User: The target is RNA polymerase subunit sigma-24 from Actinomycetes: MAREDFAEVLARAQAGDEAAFSRLWIDLNPRLVRYLRMEPGRQAEDLAAETWVSVVKGLKRFRGDETAWHAWVFTTARRRALDDARRRARRPQTSGPDALDHLAARPDPRPSDGTDGAAEALRLLSTLPPLQAEVLALRVLAELPVDTVAAMLGRSPGAVRVAAHRGLRTLAARLSREGVTH

The starting design is a 63-residue minibinder: MERKITSKELRFVLLLVRNNPFLFKDFKEGIYENPEKFKKMFGLTEEQVKEVLEFIEEVEKEQ

This is the structural model for those sequences.
């Protein structure tokens, strides 16, 4: 979306134009859902819907360019994902048997063109150390600039680059051991 | 300093970077801005640094 288009679309959405809001939604929702699939225990579409409800409530007060708009949506989503994780951590229970999750979460065995490595990489993101996983999710899945991710996480841009590069290297090492791309 | 990257690991890094424009931009900017820090971060040999630079040039030609 061009910058001039964004400012006009945003202003119309803020004024209550539903078609303008739909354009903003169409631009981000696929990335938002993809990002939220890393959240265990919740359907990504449900978290995305909750995020959009929060965003709509604050839309009239939002100010900024398209980069700030993306950052705000993903900050809202991250907060909801963290709140959900905190609620799960307070509960003194183990998850249901991994067998059910294993059946539902087993990698798709169907061959696909050059996307098998990318799909497996996404699954493996959840296995990385938390900072590395979060940085790669925001950089790769949410497609946010380094400075934006740094601000969101309260880190320097250098620390974000280091975490991204370390995460990328760890992910590549795991993919090479699993033989995903022969 | 990180351990030395294997050739197989580097190949997977380049595959992931090729398929994501935001990773590619970050990767390119990283090596151009501070090649010695980049080399140490990934554990690259001098030969592998040349391989990365050739990769970047190749990807940019495709665009």
């Amino acid at each position: 979306m061009a910058r001039e288009d964004f400012a006009e679309v945003l202003a119309r959405a803020q004024a209550g134009d539903e078609a303008a809001f739909s354009r903003l939604w169409i631009d981000l929702n696929p990335r938002l859902v993809r990002y939220l699939r890393m959240e265990p225990g919740r359907q990504a579409e449900d978290l995305a819907a909750e995020t959009w409800v929060s965003v709509v409530k604050g839309l009239k007060r939002f100010r900024g360019d398209e980069t700030a708009w993306h950052a705000w949506v993903f900050t809202t989503a991250r907060r909801r994902a963290l709140d959900d994780a905190r609620r799960r951590a307070r509960r003194p229970q183990t998850s249901g048997p991994d067998a059910l999750d294993h059946l539902a979460a087993r990698p798709d065995p169907r061959p696909s063109d050059g996307t098998d490595g990318a799909a497996e990489a996404l699954r493996l993101l959840s296995t990385l150390p938390p900072l590395q996983a979060e940085v790669l999710a925001l950089r790769v899945l949410a497609e946010l600039p380094v400075d934006t991710v740094a601000a969101m996480l309260g880190r320097s841009p250098g620390a974000v680059r280091v975490a991204a590069h370390r995460g990328l290297r760890t992910l590549a090492a795991r993919l090479s051991r699993e033989g995903v791309t022969h | 300093m990180e351990r030395k990257i294997t050739s197989k690991e580097l190949r997977f890094v380049l595959l992931l970077v090729r398929n994501n424009p935001f990773l590619f931009k970050d990767f390119k900017e990283g090596i151009y801005e501070n090649p010695e820090k980049f080399k140490k971060m990934f554990g690259l040999t001098e030969e592998q640094v040349k391989e990365v630079l050739e990769f970047i040039e190749e990807v940019e030609k495709e665009q």

Where does it sit?

Reply: On a mostly helical surface, where the target's hydrophobic Val140, Leu168 and Leu175 lie alongside the polar Arg139, His165 and Arg169. Every structure and binding effect here is predicted, and none is measured.

User: In the binder's second helix, Phe22 rests against the target's Glu143. Does p.Phe22Leu loosen or tighten the grip?

Reply: It tightens the predicted grip, and this variant becomes the current lead. Leu22 keeps Glu143, adds the target's Arg139 and Leu144, and forms a backbone hydrogen bond with Arg139. A smaller, branched side chain probably settles in more closely than a ring.

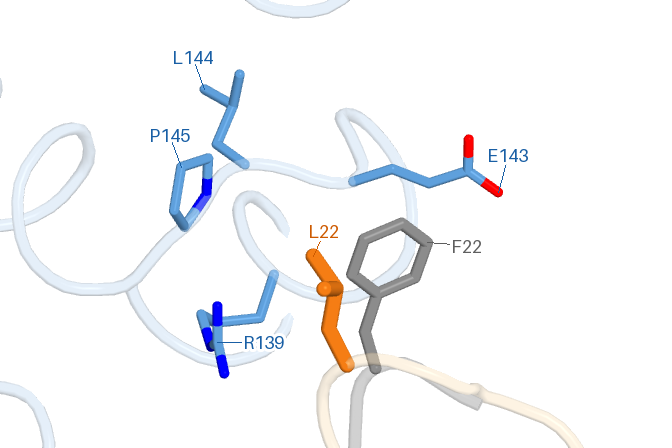
The p.Phe22Leu site beside target Arg139, Glu143 and Leu144, with the old side chain gray, the new one orange and target residues blue. Here and below, any dashes link polar atoms that lie close in one sampled model; a bond that most other predictions lack is treated as absent in the text.

User: The binder's Lys8, in the first helix, hydrogen-bonds to the backbone of target Ser176, and its loop residue Asn20 touches target Val140. Does p.Lys8Glu with p.Asn20Phe weaken or strengthen binding?

Reply: The pair strengthens predicted binding, and both join the current lead. Glu8 still touches Ser176, without the hydrogen bond, while Phe20 spans the target's Ala118, Leu122 and Val140. Covering that hydrophobic patch plausibly helps, though the two mutations' effects aren't separated.

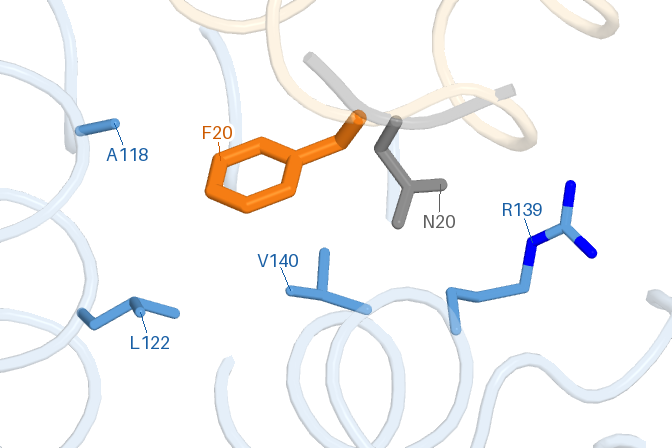
The p.Asn20Phe site with target Ala118, Leu122 and Val140.

User: The binder's Ile5, in a loop, leans on target Arg169, and Leu22 meets Arg139, Glu143 and Leu144. Categorise p.Ile5Tyr with p.Leu22Lys: affinity-enhancing, reducing or neutral.

Reply: Strongly affinity-reducing, by prediction. No reliable bound arrangement emerges. Lysine might be repelled by Arg139, or tyrosine might be too bulky, but neither can be singled out.

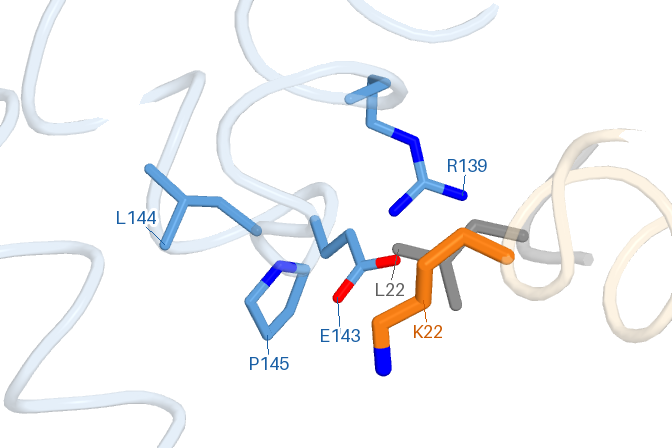
The p.Leu22Lys site with target Arg139, Glu143 and Leu144.

User: In the binder's first helix, Phe12 lies against target Ala172, Leu175 and Ser176. Does p.Phe12Ser, together with p.Leu22Glu at the Arg139 patch, retain less affinity than the current lead?

Reply: Yes, far less predicted affinity. Ser12 touches Ala172 and hydrogen-bonds to Ser176 but loses Leu175, and Glu22 keeps only Glu143, a like charge. The binder's Glu2 gains a salt bridge to target Arg166, which apparently cannot offset removing two hydrophobic side chains.

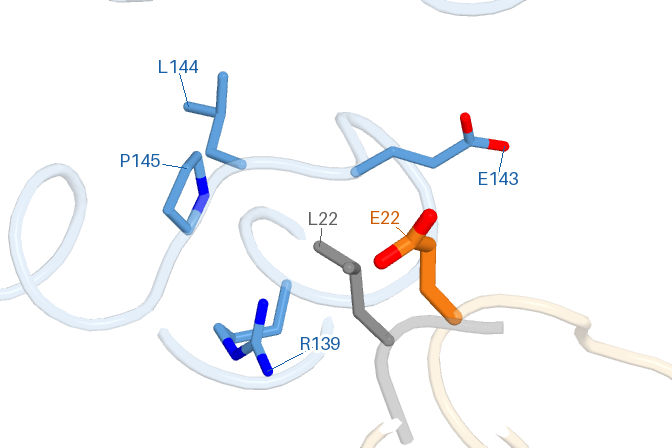
The p.Leu22Glu site with target Arg139, Glu143 and Leu144.

User: Glu9, in the binder's first helix, forms a salt bridge with target Arg169 and touches Ala173. What's the effect of p.Glu9Ala plus p.Leu22Met, again beside Arg139?

Reply: Negative, and heavily so in the prediction. The binder has no dependable placement. Alanine cannot make the salt bridge, and methionine lacks leucine's branched shape; either could matter.

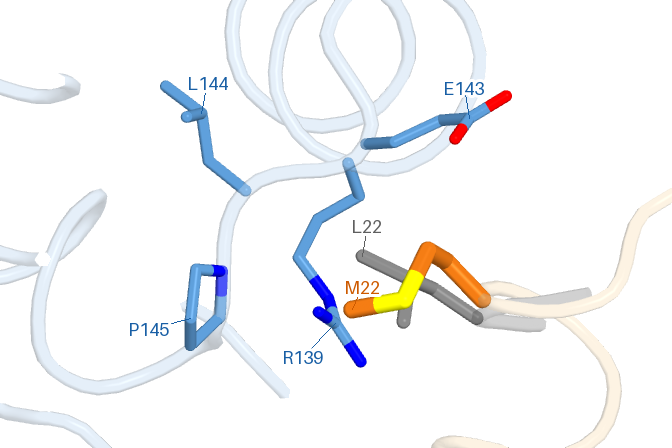
The p.Leu22Met site with target Arg139, Glu143 and Leu144.

User: Back at Phe12, which covers target Ala172, Leu175 and Ser176, does p.Phe12Pro leave affinity intact?

Reply: No, predicted affinity drops steeply. Pro12 reaches only Ala172, and the binder's Leu15 loses target Gly117, though the Glu2 salt bridge to Arg166 reappears. Like serine, proline leaves Leu175 uncovered, which suggests the large ring matters. It may also distort the helix.

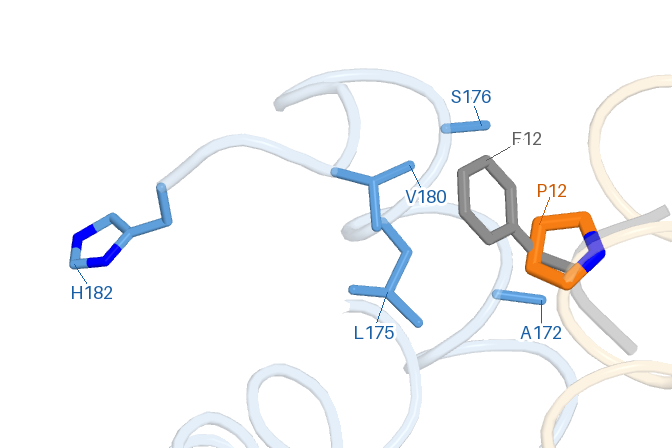
The p.Phe12Pro site with target Ala172, Leu175 and Ser176.

User: Does p.Glu9Pro, at the residue touching target Arg169 and Ala173, loosen or tighten the grip?

Reply: It greatly loosens the predicted grip, leaving no trustworthy complex. As with alanine, the negative charge is gone. Proline also lacks the backbone NH used in helical hydrogen bonds, so charge and helix shape may both contribute.

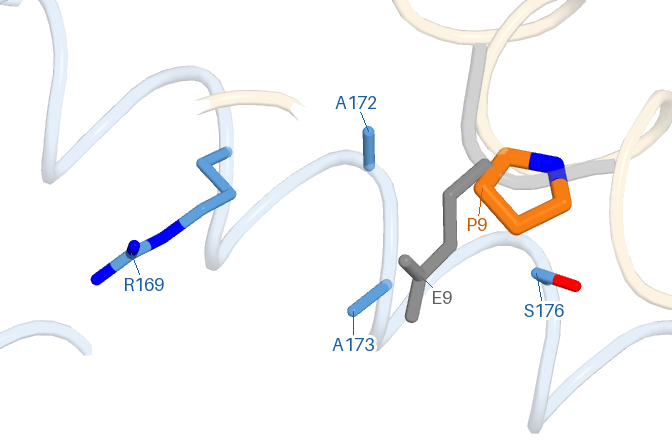
The p.Glu9Pro site with target Arg169 and Ala173.

User: Asn19, late in the binder's first helix, touches target Ala118. Does p.Asn19Ile weaken or strengthen binding?

Reply: It sharply weakens predicted binding. Ile19 makes no lasting contact. The binder's Phe20 also loses Ala118, Leu15 loses Gly117 and Ile5 loses Arg169, although Leu16 gains Leu171. Isoleucine branches close to the backbone and may fit this helix end poorly, shifting its neighbours.

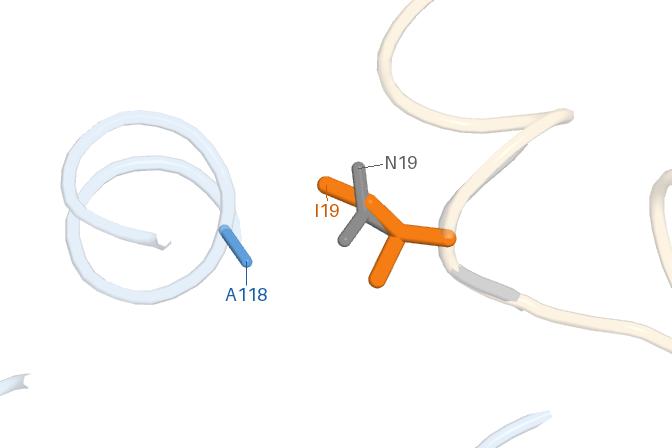
The p.Asn19Ile site with target Ala118.

User: Arg11, in the binder's first helix, has no consistent contact with the target. How would you categorise p.Arg11Pro?

Reply: As strongly affinity-reducing in the model, with no credible docked position. Lost contacts don't explain this. More likely, proline disrupts the helix that presents the binder's Phe12 and Leu16.

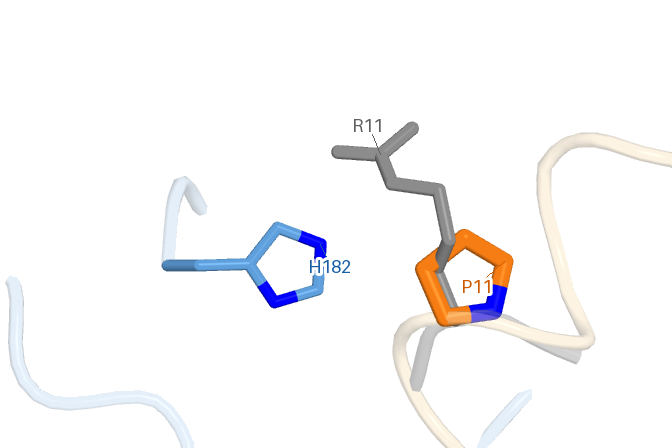
The p.Arg11Pro variant laid onto the earlier design's pose, near target His182.

User: The binder's Phe20 covers target Ala118, Leu122 and Val140. Does p.Phe20Ala retain less affinity than the current lead?

Reply: Yes, it is predicted to retain less. Ala20 touches only Val140, and other contacts reshuffle, with the binder's Leu16 trading target Leu175 for Leu171. A methyl group seems too small to span the patch, which supports a role for the phenylalanine ring.

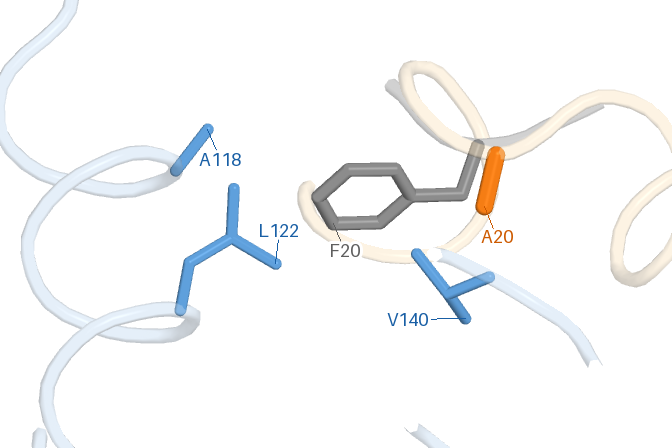
The p.Phe20Ala site with target Ala118, Leu122 and Val140.

User: The binder's loop residue Lys4 only grazes target Arg169, and Glu8 touches Ser176. What's the effect of p.Lys4Ile with p.Glu8His?

Reply: Negative, as computed. Both new residues touch what the old ones did. Elsewhere, the binder's Val13 loses target Leu168 and Met41 loses a backbone hydrogen bond with His165, while Glu2 gains a salt bridge to Arg169. These contacts offer no clear explanation.

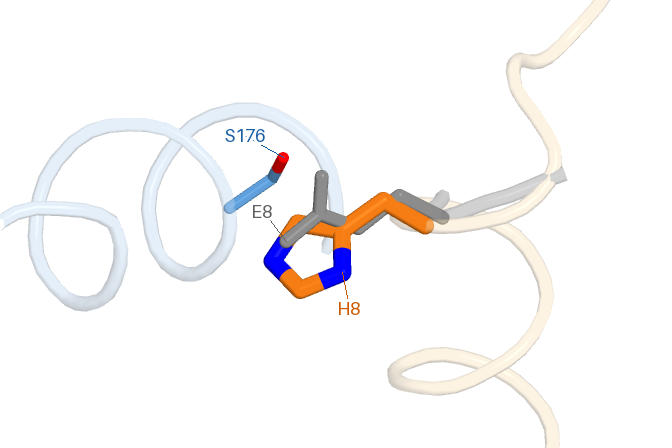
The p.Glu8His site with target Ser176.

User: Does p.Leu22Tyr, at the position meeting target Arg139, Glu143 and Leu144, leave affinity intact?

Reply: No, predicted affinity falls. Tyr22 keeps Glu143 and Arg139, including the backbone hydrogen bond, but misses Leu144. The original phenylalanine misses it too, so this spot seems to suit leucine's shape better than an aromatic ring.

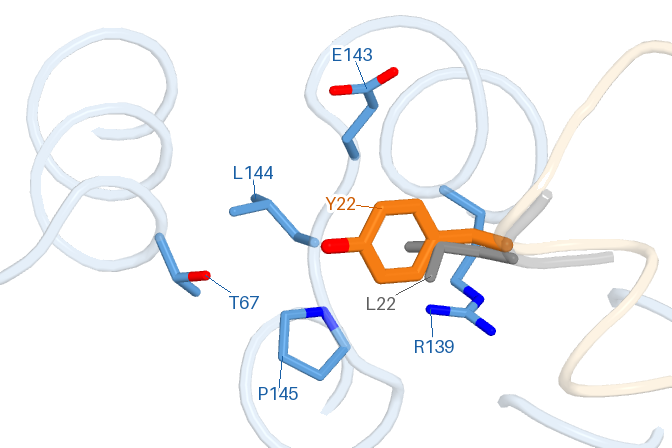
The p.Leu22Tyr site with target Arg139, Glu143 and Leu144.

User: Leu16, in the binder's first helix, nestles against target Leu168 and Leu175. Does p.Leu16Asp loosen or tighten the grip?

Reply: The predicted grip is much looser, and the model cannot place the binder with confidence. Burying a charge among leucines is costly, because it gives up water without gaining a partner, and that is the probable cause.

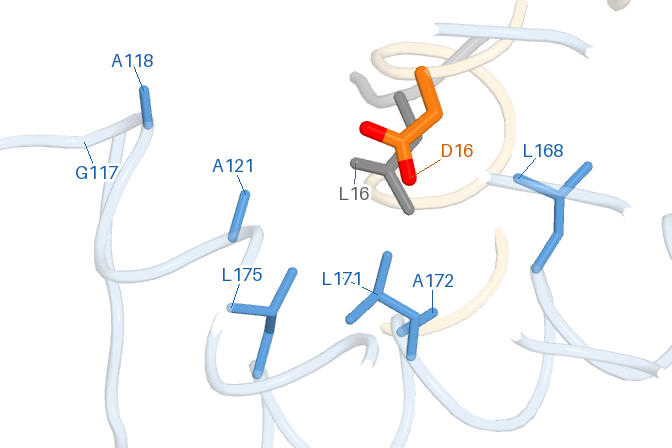
The p.Leu16Asp site with target Leu168, Leu171 and Leu175.

User: Met41, in the binder's third helix, touches target His165 and shares a backbone hydrogen bond with it. Does p.Met41Ile weaken or strengthen binding?

Reply: It strengthens predicted binding and joins the current lead. Ile41 touches the target's His165 and Arg166, and its backbone hydrogen bond is now with Arg169. The binder's Leu16 gains Leu171, Val17 gains Leu168 and Asp26 gains a backbone hydrogen bond with His165, while Ile5 loses Arg169. The more rigid side chain may seat the whole binder better.

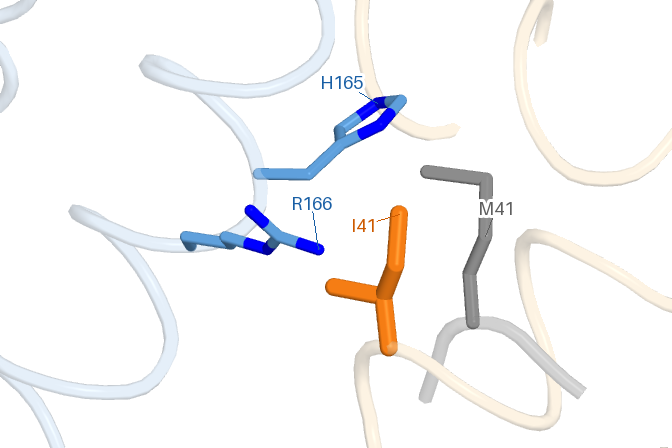
The p.Met41Ile site with target His165 and Arg166.

User: Besides that bond with His165, Asp26 in the binder's second helix forms a salt bridge with target Arg139. How would you categorise p.Asp26Pro?

Reply: As strongly affinity-reducing, by prediction, with no convincing bound structure. Proline removes the charge and may bend the helix, and this variant cannot tell those effects apart.

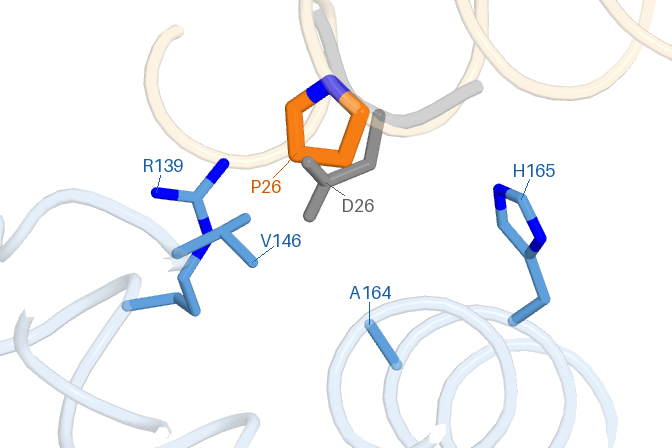
The p.Asp26Pro variant laid onto the earlier design's pose, near target Arg139 and His165.

User: Which design is best overall?

Reply: The one carrying p.Lys8Glu, p.Asn20Phe, p.Phe22Leu and p.Met41Ile, with a confidently modelled interface and far better predicted binding than the start: MERKITSEELRFVLLLVRNFPLLFKDFKEGIYENPEKFKKIFGLTEEQVKEVLEFIEEVEKEQ

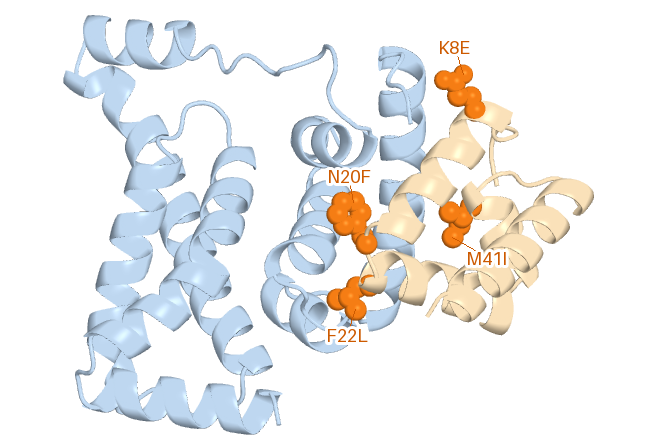
The final complex, with the target pale blue, the binder pale orange and side chains that differ from the start as orange spheres.

User: What does this target want from a binder?

Reply: The predictions favor a hydrophobic face. On the binder, that means a large ring at position 12 over target Ala172 and Leu175, leucine at 16 against Leu168, Leu171 and Leu175, and phenylalanine at 20 across Ala118, Leu122 and Val140. They also favor branched side chains beside the target's arginines: leucine at 22 by Arg139, and isoleucine at 41 by His165 and Arg166.

Among the binder's polar residues, they favor keeping Asn19, Glu9 and Asp26, the last paired with target Arg139, although the need for the two acids is not cleanly isolated. They disfavor proline in the binding helices, charge at 16, small residues at 12 or 20, aromatic rings at 22 and isoleucine at 19.